The target is a PadR N-terminal domain-containing transcription regulator from Archaea.

Target sequence: MPRKSSKCTTLLLKSGRVPATVDELFERVFWKSITLATEAKIFFLKLIEMEPDGFPVSRWKEWTERRKLSTGSFYNMLHGLEGAGFIEKREGAWHVSRGFLRELEQMVILYTSLTGYEHRLK

Starting minibinder sequence: QGPLDLATYGRYVLQILDLLARALRKGPEDAFLRFLLEAARAMREGDEERAERVFRRFEAYLASQ

Here is the predicted structure of the unmutated complex.
């Protein structure tokens, strides 16, 4: 499956405020809805619990009814998590993706290389 | 040696996010970047014992700040 990071998260700079909060990465993904960021964290925790089987796609209705989420909100949550590299769909189920940490590591490496900062990390 | 199982990997990702938030409050940017690279390497190599040492060392460092 081709990598799809088609969702952009527009965070912080548009608001003129600099958040110094715990959920910064989730807020970057869900900047328009603190509720959705919270639900994304709850879903990710559930997904961790359900590994290695994952979260079957067929159970989406049970989840949305239990969490009282609209179908649209649920898909927005999934797309945000998938776009950030936290989750991926395999074999009819959602799973934790190894993409997020890989991308974060690559961003740190690129940053240190471009700024000449790498000697301070050694 | 194989990659970390996904539940363990996911739990480590959540710990990284929590430690990031703590590091931003205290301002140890260099220490966090070093931690991130070391943790990512251990997790990529499936070295859970090393990952645990790296997490413990950084958490102790943050507590001492």
């Amino acid at each position: 499956m081709p990598r799809k990071s088609s969702k952009c998260t527009t965070l912080l700079l548009k608001s003129g405020r600099v958040p110094a909060t715990v959920d910064e990465l989730f807020e970057r993904v869900f900047w328009k809805s603190i509720t959705l960021a919270t639900e994304a964290k709850i879903f990710f925790l559930k997904l961790i619990e359900m590994e290695p089987d994952g979260f079957p796609v067929s159970r989406w209705k049970e989840w949305t009814e239990r969490r009282k989420l609209s179908t649209g909100s649920f898909y927005n949550m999934l797309h945000g998590l998938e776009g950030a590299g936290f989750i991926e769909k395999r074999e009819g189920a959602w799973h934790v993706s190894r993409g997020f940490l890989r991308e974060l590591e690559q961003m740190v490496i690129l940053y240190t290389s471009l700024t000449g900062y790498e000697h301070r990390l050694k | 040696q194989g990659p970390l199982d996904l539940a363990t990997y996911g739990r480590y990702v959540l710990q990284i996010l929590d430690l990031l938030a703590r590091a931003l409050r205290k301002g140890p940017e260099d220490a966090f970047l070093r931690f991130l690279l070391e943790a990512a390497r251990a997790m990529r190599e499936g070295d859970e014992e090393r990952a645990e040492r790296v997490f413990r060392r950084f958490e102790a460092y943050l507590a001492s700040q």

Every structure and outcome here is computed rather than measured, so anything said about binding is a prediction.

What happens when D18E lengthens an acidic side chain in the binder's first helix? The design is level with the start by the score. The aspartate has no steady contact with the target, while glutamate, one carbon longer, reaches the target's V22. That small addition makes no evident difference, and the starting design remains the template, the best design so far on which each step builds.

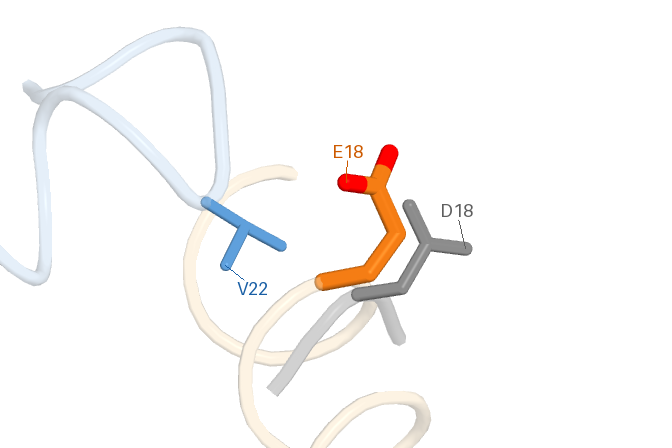
D18E beside the target's V22, with the old side chain in gray, the new one in orange and target residues in blue. Here and below, any dashes link polar atoms that lie close in one sampled model; the text follows the consensus of the predictions, so the two can differ.

How does D30N, in the binder's second helix, fare? By the score, it is a tie. The aspartate rests against the target's Y117, hydrogen bonds to it and forms a salt bridge with the target's R120. Neutral asparagine keeps only the packing. Those polar links seem to contribute little, perhaps because water competes for them. The template stays as it is.

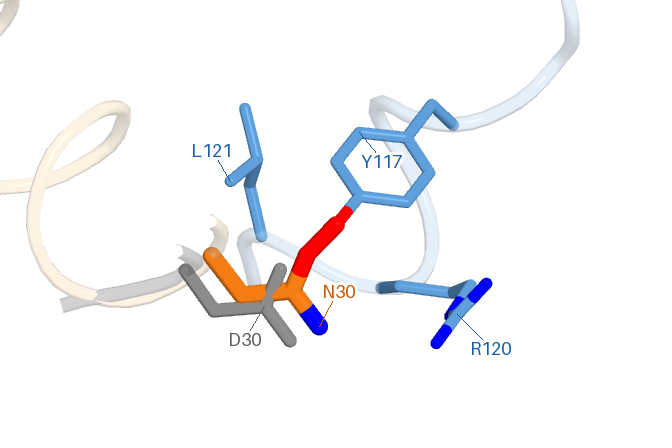
D30N with the target's Y117, R120 and L121.

What does L6R do near the beginning of the first helix? It leaves the score about where it was. Leucine lies against the target's E51, V96 and R98. Arginine keeps all three, adds the target's H95, hydrogen bonds to the V96 backbone and pairs with E88. But it also brings positive charge near the target's R90 and R98, and the binder's D30 loses its salt bridge. Gains and costs may cancel, and the mutation is not kept.

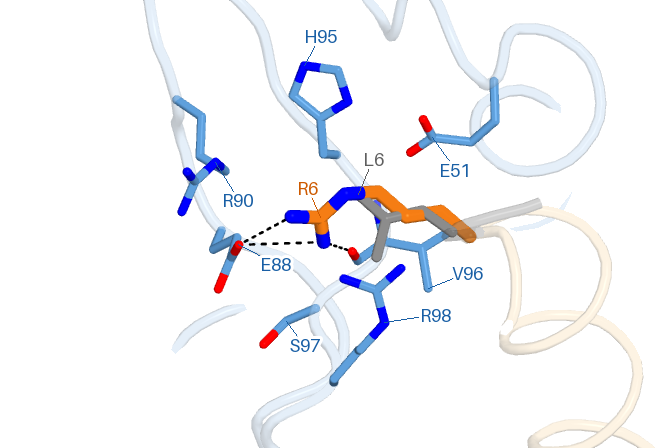
L6R among the target's E51, E88, R90, H95, V96, S97 and R98.

How does the second helix respond to M43Y? The variant is inferior by the score. Methionine packs against the target's L101, whereas with tyrosine the binder has no reliable predicted placement, so there are no new contacts to read. A rigid ring may fit poorly where a flexible chain can adapt. M43 stays.

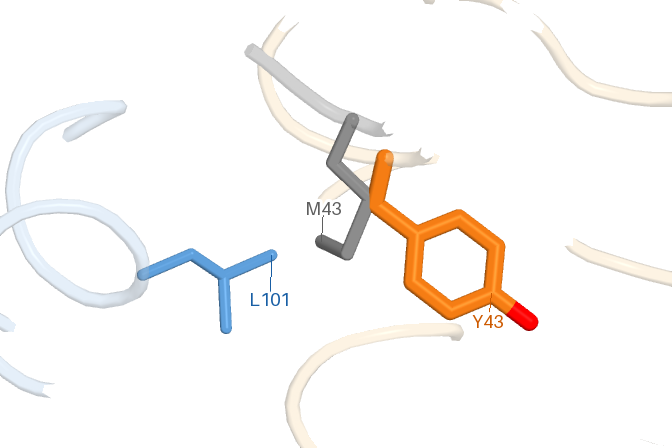
M43Y next to the target's L101.

And what of L6V? This step also proves inferior by the score. Leucine's contacts with the target's E51, V96 and R98 give way to an uncertain binding arrangement. Since arginine is tolerated here, reach may matter more than hydrophobicity alone, and valine is shorter than either. The template keeps leucine.

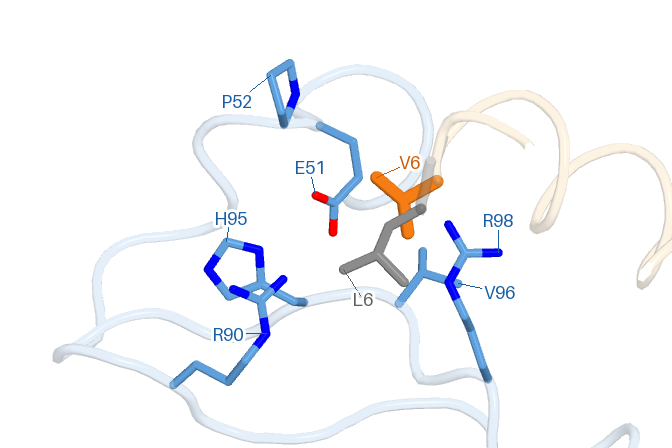
L6V with the target's E51, P52, R90, H95, V96 and R98.

What comes of L20M in the first helix? The result is superior by the score. Leucine only grazes the target's L25, while methionine packs against it. The longer, unbranched chain probably closes a gap while keeping the contact nonpolar. Elsewhere, the binder's R34 picks up the target's K122, and its Y9 loses the target's V96. This design becomes the template.

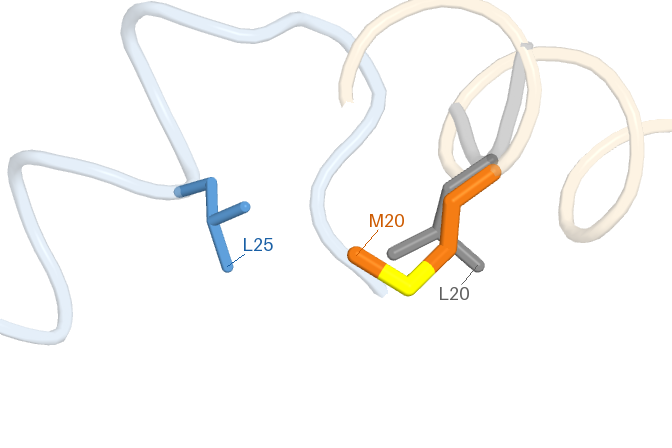
L20M beside the target's L25.

How does L37R play out in the second helix? By the score, it is inferior to the new template. Leucine sits on the target's V108 and I109, but arginine leaves both and merely brushes the target's L121. Despite some gains near the binder's N-terminus, its I16 loses the target's L101 and its D30 loses the target's Y117. A charged group is probably a poor match for this hydrophobic patch, and L37 is retained.

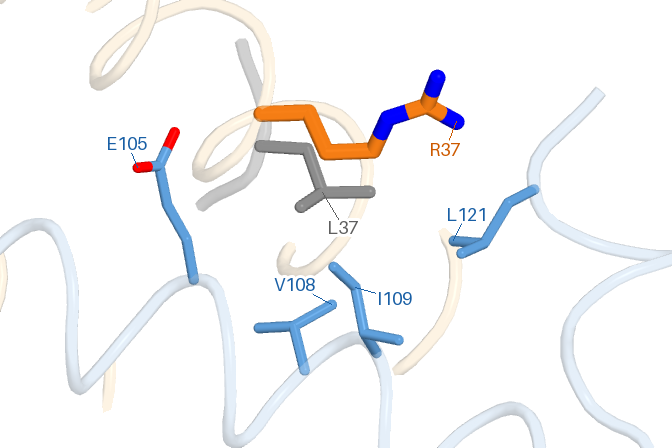
L37R with the target's E105, V108, I109 and L121.

What is the effect of R34S, one turn earlier on that helix? It comes out inferior by the score. Arginine lies along the target's K122, while little serine makes only a glancing contact with the target's L121. The binder's A7 also loses the target's I48. Serine may lack the length to cover this end of the target, and it is less favorable in a helix. The mutation is dropped.

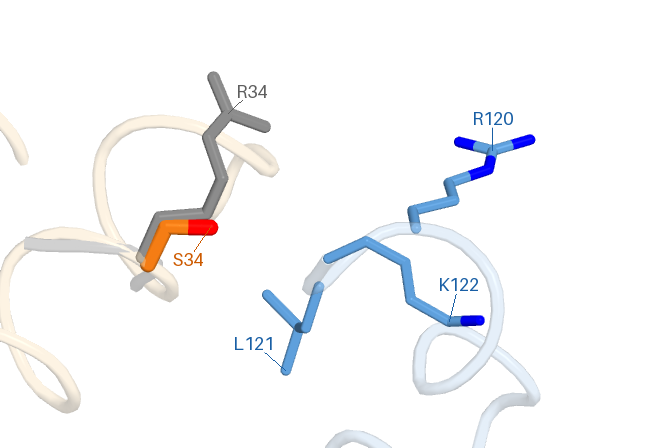
R34S near the target's R120, L121 and K122.

What if L17M and L24D in the first helix arrive together with A40L in the second? The combination is far inferior by the score. In the template, the binder's L17 packs against the target's L25, F86 and F100, its L24 against V18, and its A40 against L101 and E105. The variant has no dependable docked structure. Reshaping a central contact, putting charge beside a valine or crowding a small site could each be responsible, and this step cannot separate them. None is kept.

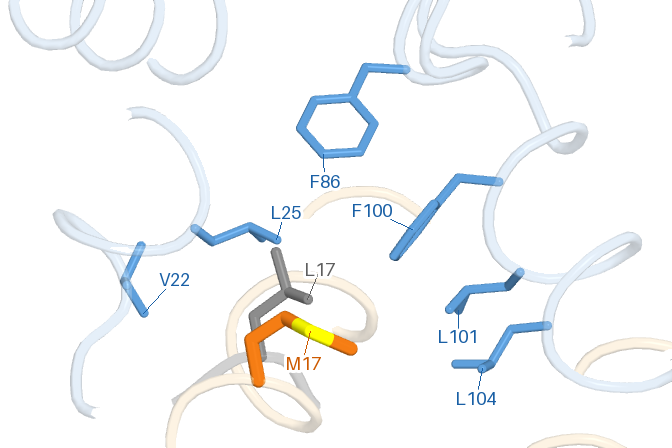
L17M, one of the three mutations, with the target's V22, L25, F86, F100, L101 and L104.

Where does L33F, in the second helix, leave the design? It is on a par with the template by the score. Leucine contacts the target's V108 and Y117. Phenylalanine keeps V108 and trades Y117 for the target's Y111 and L121, while the binder's L36 also gains V108. There seems to be room for a ring, with no clear benefit from it alone, so the template is unchanged.

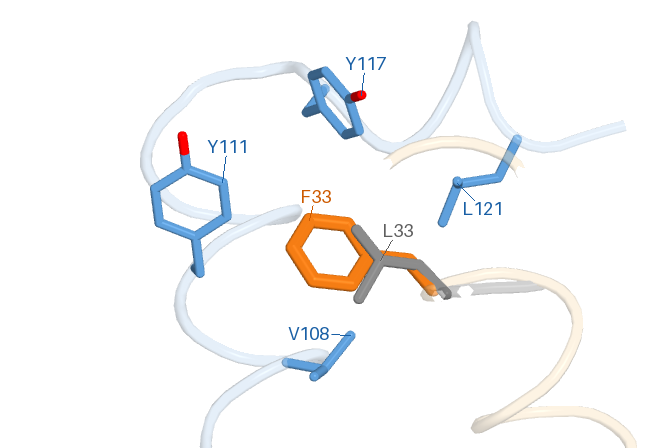
L33F among the target's V108, Y111, Y117 and L121.

How do L14F, L33F and L37K behave together? By the score, they are far inferior, and the binder cannot be placed with confidence. In the template, the first helix's L14 nestles among the target's F26, F44, L45 and I48, while the binder's L33 and L37 share the target's V108. Because L33F alone is tolerated, suspicion falls on the other two. Phenylalanine may overfill the site at position 14, and lysine repeats the charge that fares poorly at 37, but neither is tested alone. The set is discarded.

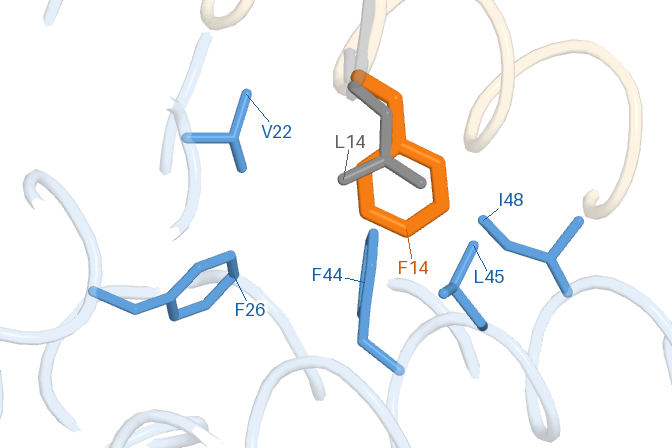
L14F with the target's V22, F26, F44, L45 and I48, shown with the variant laid onto the earlier design's pose.

What about L4W, in the binder's N-terminal loop? This variant is far inferior by the score. L4 engages the target's R98 through a backbone hydrogen bond, and with tryptophan no trustworthy complex emerges. The contacts do not explain such a large drop, since tryptophan has the same backbone, though its bulk might disturb the loop. L4 stays.

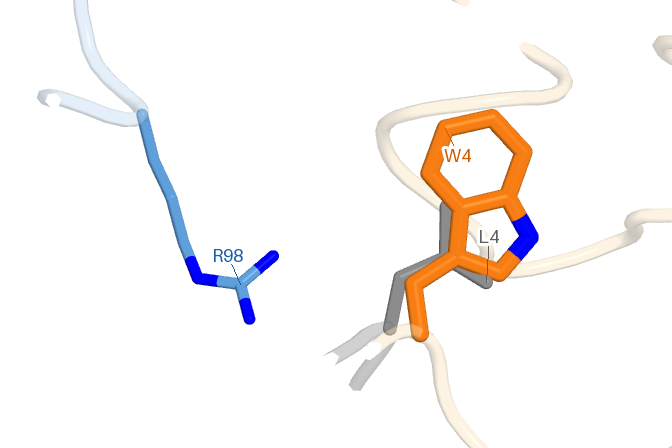
L4W beside the target's R98.

What do D18E, P28R and L33F do as a group? They are superior by the score. The binder's position 18 skims the target's V22 before and after, and position 28, in the loop between the helices, has no steady target contact either way. The binder's F33 keeps the target's V108 and swaps Y117 for Y111. Elsewhere, binder L6, Y9 and L36 gain the target's R98, V96 and V108, respectively, while D30 loses its hydrogen bond and R34 its contact with the target's K122.

D18E and L33F each make little difference alone, but P28R is never isolated, so the gain could come from the altered loop or from the combination. All three enter the template.

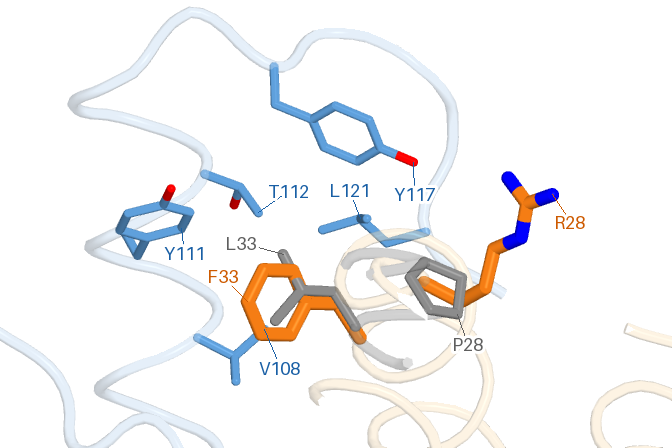
L33F and P28R, with the target's V108, Y111, T112, Y117 and L121.

How does A7H fare in the first helix? The score is essentially unchanged. Alanine sits against the target's I48, while histidine only lightly touches the target's I48, E49 and E51. The binder's E18 and A21 gain the target's V22 and T21, but its V13 loses the target's F86. The larger side chain appears to find no snug fit, and alanine remains.

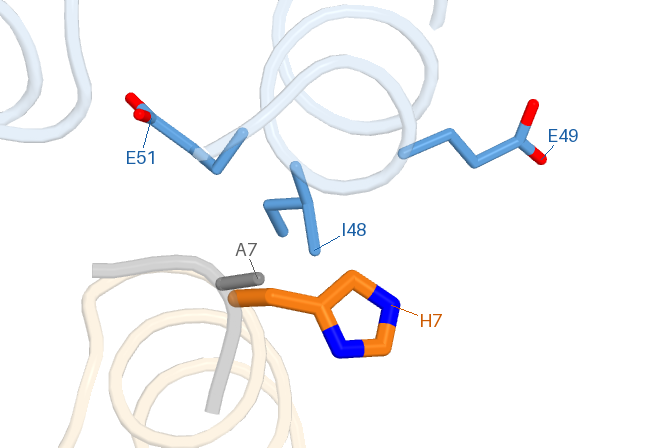
A7H near the target's I48, E49 and E51.

What does L6P make of the neighboring position? It is inferior to the template by the score. Leucine touches the target's E51 and R98, and proline keeps only E51, although the binder's F33 gains the target's Y117. Like valine, proline is compact, which supports the idea that this position needs reach. It also constrains the backbone. Leucine is kept.

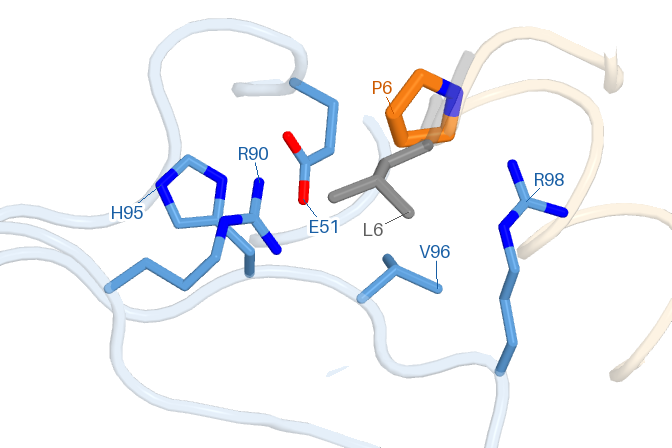
L6P with the target's E51, R90, H95, V96 and R98.

What follows when Y12F removes a hydroxyl group from the first helix? The two designs are about equal by the score. Neither ring makes steady contact with the target, so the hydroxyl appears dispensable. The binder's A21 and F33 pick up the target's T21 and Y117 without a clear benefit, and the mutation is not adopted.

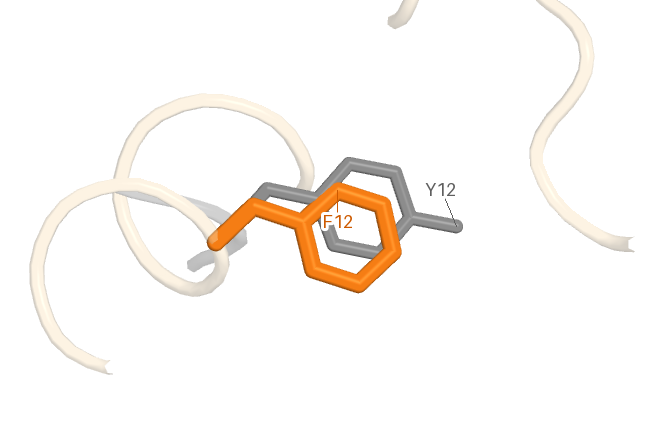
Y12F, with no target residue close enough to be drawn.

What happens when L36I shifts a side-chain branch in the second helix? By the score, the design is superior. Leucine packs against the target's L104 and V108, and isoleucine holds both while adding the target's E105, which the binder's L37 gives up. The binder's E18, A21 and F33 also gain the target's V22, T21 and Y117, respectively. Those three contacts appear in neutral steps too, so a better local fit against the target's helix is the likelier explanation. The mutation is carried forward.

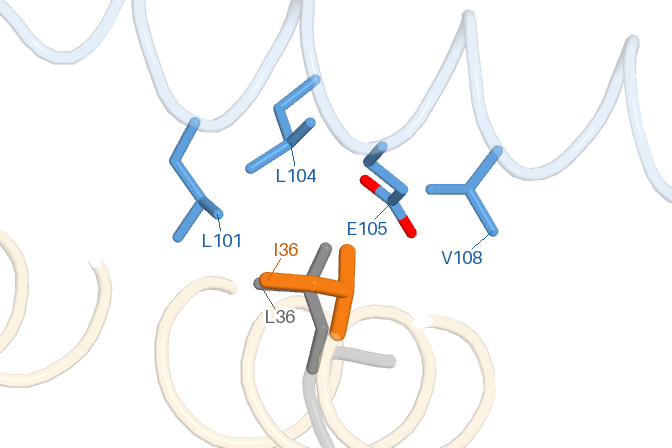
L36I with the target's L101, L104, E105 and V108.

The best design overall carries D18E, L20M, P28R, L33F and L36I. It is far superior to the start by the score, and its interface is predicted with confidence.

Final sequence: QGPLDLATYGRYVLQILELMARALRKGREDAFFRFILEAARAMREGDEERAERVFRRFEAYLASQ

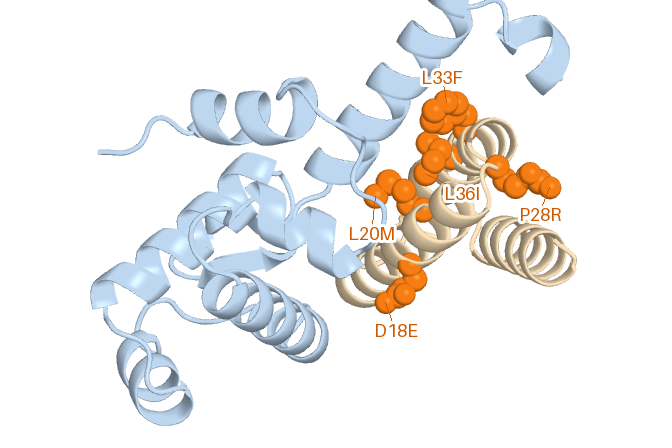
The final complex, with the target in pale blue, the binder in pale orange and the side chains that differ from the start as orange spheres.

For this target, the predictions favor two helices presenting closely fitted, mostly nonpolar side chains. On the binder's first helix, V13, L14 and L17 cover the hydrophobic surface around the target's F26, F44, L45, F86 and F100, and methionine suits position 20, where it reaches the target's L25. On the second, isoleucine at 36 and leucine at 37 fit the stretch from the target's L104 to I109. Position 33 accepts leucine or phenylalanine, and flexible methionine is preferred to tyrosine at 43, against the target's L101.

Around this core, the binder's L4 and Y9 hydrogen bond to the target's R98, and its R44 pairs with the target's E105, though the worth of these links is not tested separately. Binder positions 6 and 34 appear to need side chains with some length, while the charge at 30 and the hydroxyl at 12 seem optional. The predictions argue against compact residues at 6, serine at 34, positive charge at 37 and tryptophan at 4, and they suggest caution in changing several packed positions at once.